Researcher: An arginine in a loop of the target, a bacterial Fur family transcriptional regulator, meets two acidic binder side chains at once. The binder is a helical miniprotein of 71 residues.

Target: MTLNNHPNKTRLDDLLARLRSAGHRITPQSLAIIKILAESREHPSVDQIYSRVHKDFPTTSLATVYNTLERLKEIGEVLELPRSSSGGSRYDGRNPHPHPHLVCTVCGAIEDLDIDLGPAAEEVAAKKGYADVHHRLEFYGVCPRCQRDERSK

Starting binder: MDRVEKAINELKELIKILEKRKIKDKKYKKDTLEIAKQNLKYGEKNIKKGNGKRGLELIELGIYAVKRLLQ

Structure prediction before any mutation:
């Protein structure tokens, strides 16, 4: 197969190519799961993915969803986000690289942040002499919507 | 709707083409046929239930999968 000169290759194309290169079989259910991860801006949970795919393919199991996510994690194509107080892990299949997040502790909403630690990250690595240093940055608080709901009580 | 019927007919035709096409990677061919046939089945089921948008999405995903293998 030759590239058909698509101006913008899709994230779905990338995920499928990576999974096939790693030797993984693509099934009807896993394709549906991968599409959700490639396209969602909502950082879905396992249960959210399961509910959507099960509606279309009634034989879908939670195990199928977990297995698909595990394979994507193994090849570095999905980022598992910290658990909120109200639920299980959330997943980012659009941007698998660590990046800062803002988490509402009441409703569990997760937002991407464009904040950079700048020289601080490099200074830690240099000062301690560690190689291959990486970090995660998460902020926790109460979103404006949940603040309004608290005032209404 | 013309678009939905067009998509169903396209996927059916692609399945016929793929079934007859000699593909070196026989496992990839088998897996892709499974995707196409299942997405057609559940796409049509969704359309019959009044979930036309979801049904069309499933059909188009099946089309995508076959075309990806053929090209």

How do they fit together?

Modeller: Every structure and outcome here is a prediction, with no measured affinity behind it. That arginine is target R25, paired with binder D31 and E34. The binder's second helix runs past the target's R25 to P28 stretch, while its third lies against target helices bearing D13, L16, L31 and K35.

Researcher: The first candidate is R68F. Binder R68, in the third helix, forms a salt bridge with target D13, hydrogen bonds to its backbone and rests against L16.

Modeller: It ranks far worse, with no reliable pose. Phenylalanine could cover a leucine, but it supplies neither the charge nor the hydrogen bond that D13 probably needs.

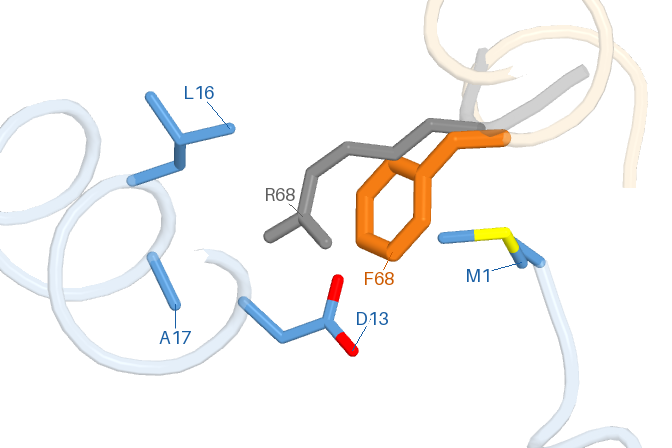
R68F overlaid on the earlier pose near target D13 and L16, with the old side chain gray, the new one orange and target residues blue. Dashes in these pictures mark polar contacts in a single prediction; only those that persist from model to model count as bonds in the text.

Researcher: What about R68F together with N46H? Binder N46, in the second helix, only grazes target D56.

Modeller: Again a large predicted loss, and no dependable placement. R68F does that much alone, so this says little about the histidine.

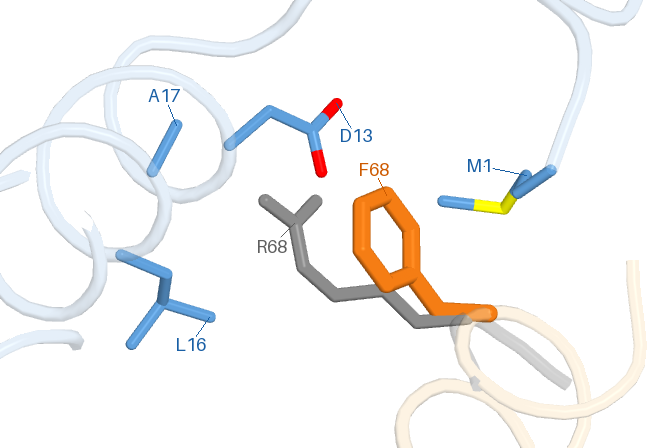
R68F overlaid on the earlier pose, beside target D13, L16 and A17.

Researcher: K30P changes a second-helix lysine that has no lasting contact with the target.

Modeller: It is predicted to diminish binding sharply, leaving the pose uncertain. Proline lacks a backbone amide hydrogen and may distort the helix that presents binder D31, E34 and I35.

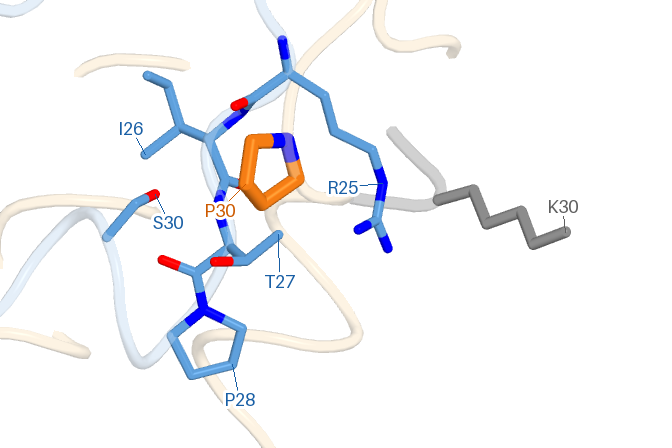
K30P overlaid on the earlier pose, near target R25, I26, T27 and P28.

Researcher: And R68P, replacing the arginine that holds target D13 and L16?

Modeller: That ranks far worse, with no trustworthy pose. Proline cannot make the arginine's polar contacts, and it may also disturb the end of the helix.

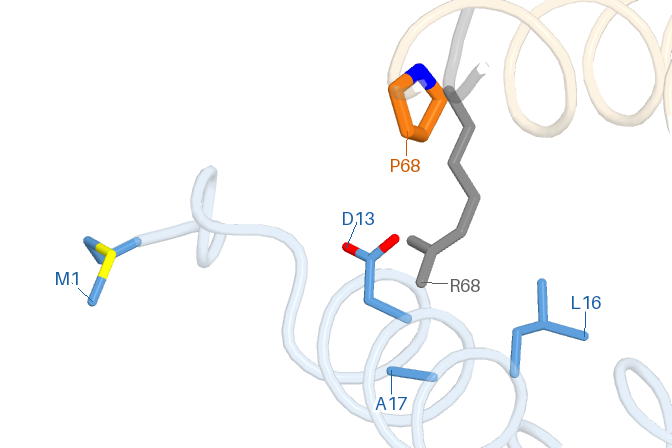
R68P with target D13, L16 and A17.

Researcher: Binder Y64, a turn earlier, lies against target L12, D13 and L16 and hydrogen bonds to D13. What does Y64L do?

Modeller: The predicted loss is large, and the binder finds no settled position. Leucine stays hydrophobic but lacks the broad ring and the hydroxyl, which probably suit this mix of leucines and aspartate.

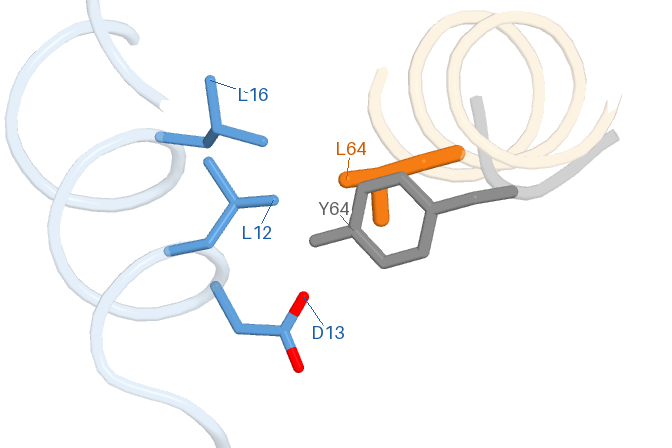
Y64L with target L12, D13 and L16.

Researcher: Next come D31E and L58H. Binder D31 nestles against target R25 in a salt bridge, and L58, in the third helix, touches target D56 and F57.

Modeller: Together they rank far worse and give no credible pose. The longer acid may misalign the salt bridge, or the more polar histidine may suit F57 poorly. The two effects cannot be separated.

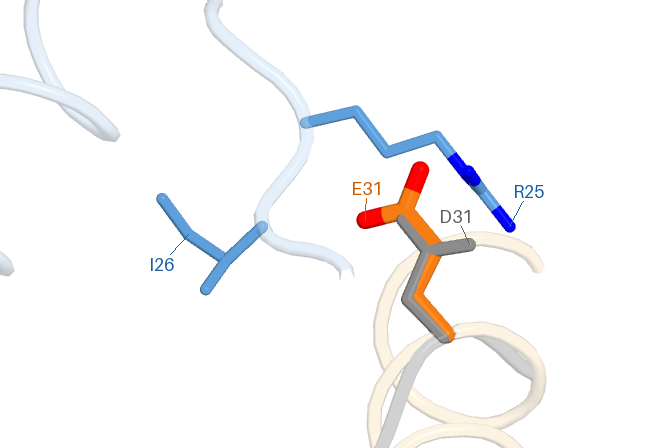
D31E overlaid on the earlier pose, beside target R25 and I26.

Researcher: How about K67F? This third-helix lysine makes no consistent target contact.

Modeller: It is predicted to diminish binding greatly, and the pose becomes unreliable. The contacts do not explain why.

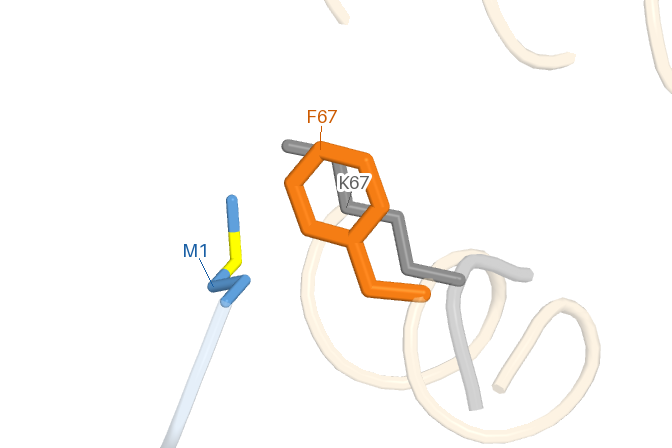
K67F with target M1.

Researcher: Now N46H alone, where the asparagine just brushes target D56.

Modeller: This is a large predicted gain, and it becomes the current lead. H46 hydrogen bonds to target D56, probably because the ring carries a donor farther out than asparagine does. Binder R54 also gains a hydrogen bond to the backbone of target R52 and is no longer close to the like charge of target K55.

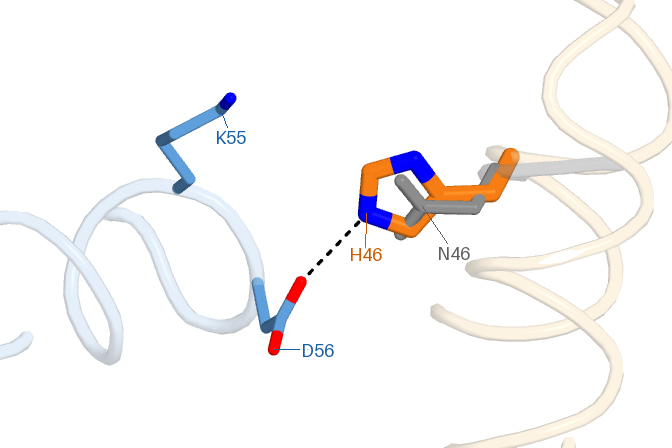
N46H with target K55 and D56.

Researcher: On that background, consider Q38E with R68L. Binder Q38, in the second helix, leans on target P28, and R68 still engages D13 and L16.

Modeller: The pair ranks far worse than the current lead, with no convincing pose. Losing the arginine is the likely cause, given the other edits at 68, though Q38E is not isolated.

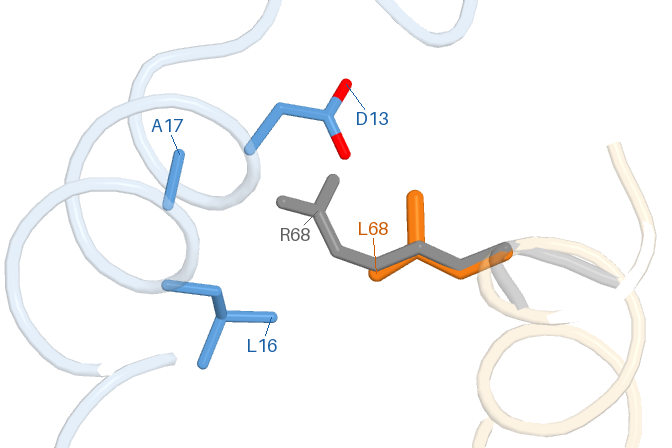
R68L overlaid on the earlier pose, beside target D13, L16 and A17.

Researcher: What of R3S with I35V? Binder R3, in the first helix, has no regular target contact, while I35 sits among target I26, T27, P28 and L31.

Modeller: This candidate ranks worse. S3 stays off the interface, and V35 keeps three neighbours but loses target L31. Valine is one carbon smaller and may underfill the spot, although R3S could contribute.

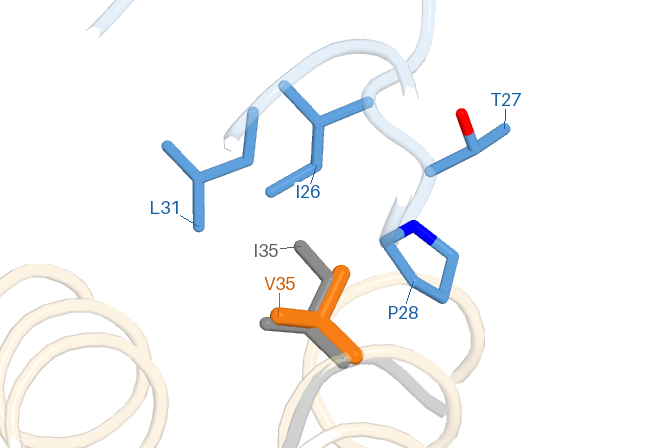
I35V with target I26, T27, P28 and L31.

Researcher: Then K27N with Q38E. Binder K27, in the second helix, has no stable partner on the target, and Q38 rests on target P28.

Modeller: The combination is predicted to boost binding and becomes the current lead, keeping H46. N27 still has no partner, E38 still touches P28, and binder R54 loses its backbone hydrogen bond to target R52, so the contacts do not account for the gain. Both edits make the binder less positive, which might help near the target's basic residues, but neither can take the credit alone.

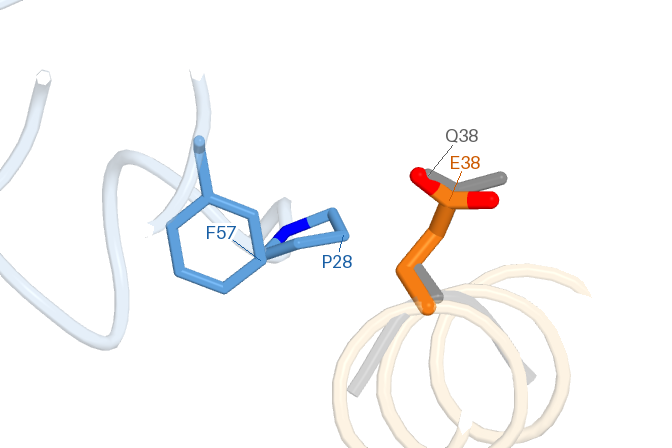
Q38E with target P28 and F57.

Researcher: Binder L61, in the third helix, fits against target L31 and K35. How does L61Y fare?

Modeller: Far worse in the ranking. Y61 keeps K35, reaches target L12 and hydrogen bonds to target E39, but gives up L31. The ring is probably too bulky to sit where leucine does, and the new bond does not appear to compensate.

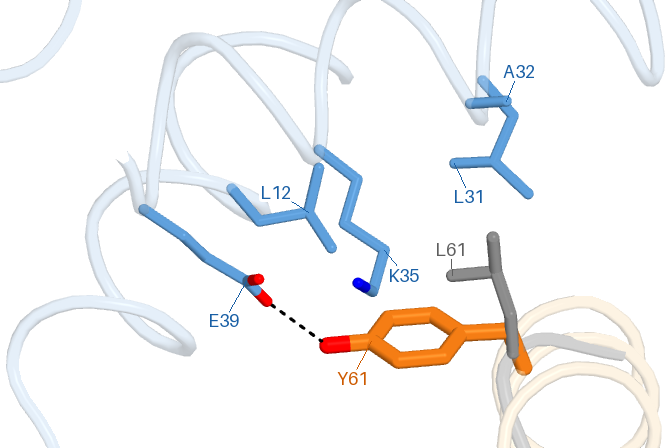
L61Y with target L12, L31, A32, K35 and E39.

Researcher: Take R54I with Y64I. In the current lead, binder R54, in the third helix, has a salt bridge to target D56 and is again near K55. Y64 covers target L12, D13 and L16 and hydrogen bonds to D13.

Modeller: A large predicted loss follows, with no well-defined pose. Each edit removes a polar link to an aspartate. The result echoes Y64L, so losing the tyrosine may be enough, and the share due to R54I is unknown.

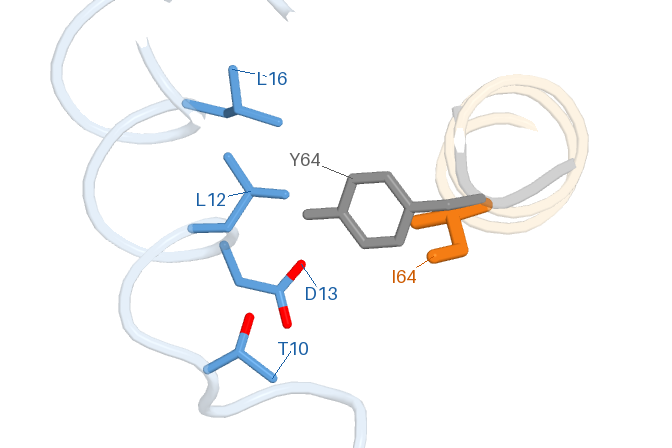
Y64I overlaid on the earlier pose, beside target L12, D13 and L16.

Researcher: And R54E with L58R? Binder R54 pairs with target D56 near K55, and L58 lies on D56 and F57.

Modeller: They are predicted to diminish binding severely. The binder adopts a different pose, in which E54 skims target R41, and R58 touches target N8 and hydrogen bonds to T10. An acid facing D56 and a charge in place of the leucine on F57 could each disfavor the original arrangement.

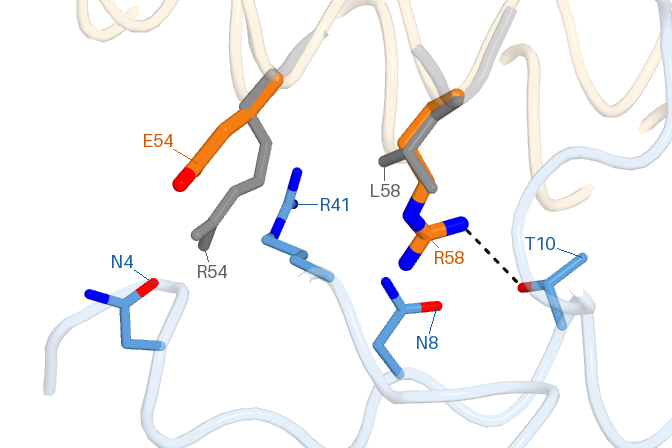
L58R and R54E, with the old binder overlaid on the new pose, near target N4, N8, T10 and R41.

Researcher: Another pair is D31Y and N39D. Binder D31 forms its salt bridge against target R25, and N39, in the same helix, lightly touches target P28 and F57.

Modeller: This ranks far worse, and no pose is secure. Tyrosine removes a charge partner for R25, while aspartate puts a charge beside nonpolar residues. Either could be responsible.

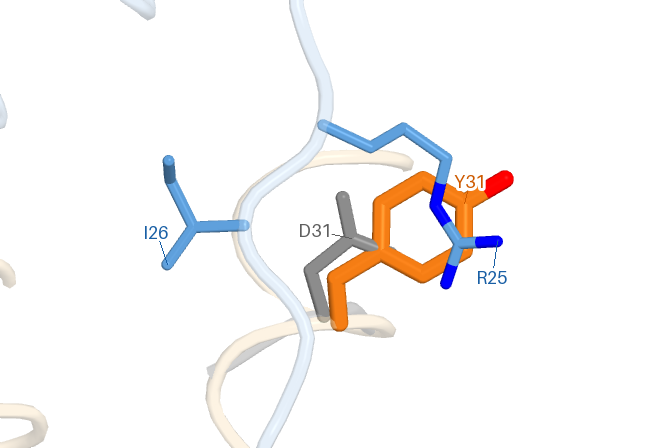
D31Y overlaid on the earlier pose, beside target R25 and I26.

Researcher: What happens with E34D and L69F? Binder E34 bridges to target R25 and touches P28, while L69, late in the third helix, has no persistent target contact.

Modeller: The ranking is essentially unchanged, so the current lead stays. The shorter D34 loses the salt bridge and only grazes P28, F69 stays off the interface, and binder N27 now touches target R25. The E34 salt bridge may be dispensable, or the other changes may offset its loss.

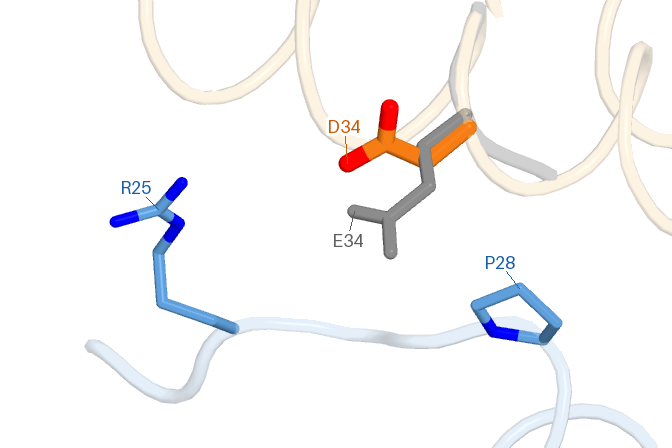
E34D with target R25 and P28.

Researcher: Which design comes out best overall?

Modeller: The one carrying K27N, Q38E and N46H. It ranks far better than the start, and its interface is predicted with confidence.

Final binder: MDRVEKAINELKELIKILEKRKIKDKNYKKDTLEIAKENLKYGEKHIKKGNGKRGLELIELGIYAVKRLLQ

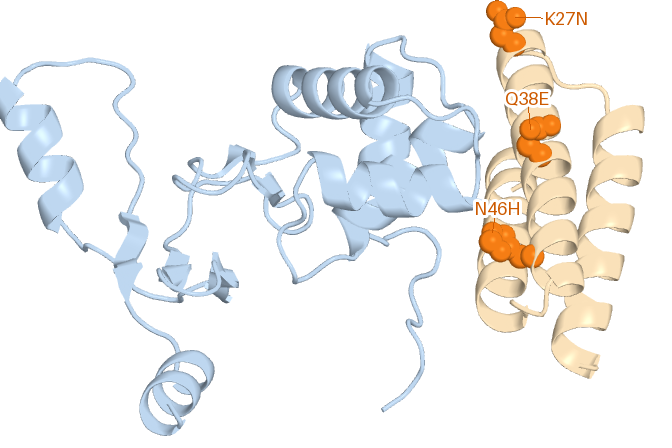
The final complex, with the target pale blue, the binder pale orange and the side chains that differ from the start as orange spheres.

Researcher: So what does this target want from a binder?

Modeller: The predictions favor polar partners for two target aspartates: binder R68 and Y64 at D13, and H46 at D56, where R54 also pairs. Between them, they favor aliphatic side chains of the right size, L61 and probably I35, against target L31. Binder L58 on target F57 and D31 on target R25 look worth keeping, though both are edited only in pairs. N27 and E38 are favored together, and position 34 seems more tolerant.

The predictions disfavor nonpolar replacements at binder 64 and 68, a bulky ring at 61 and proline within the contacting helices. Even positions without a steady contact need care, since K30P and K67F both bring large predicted losses.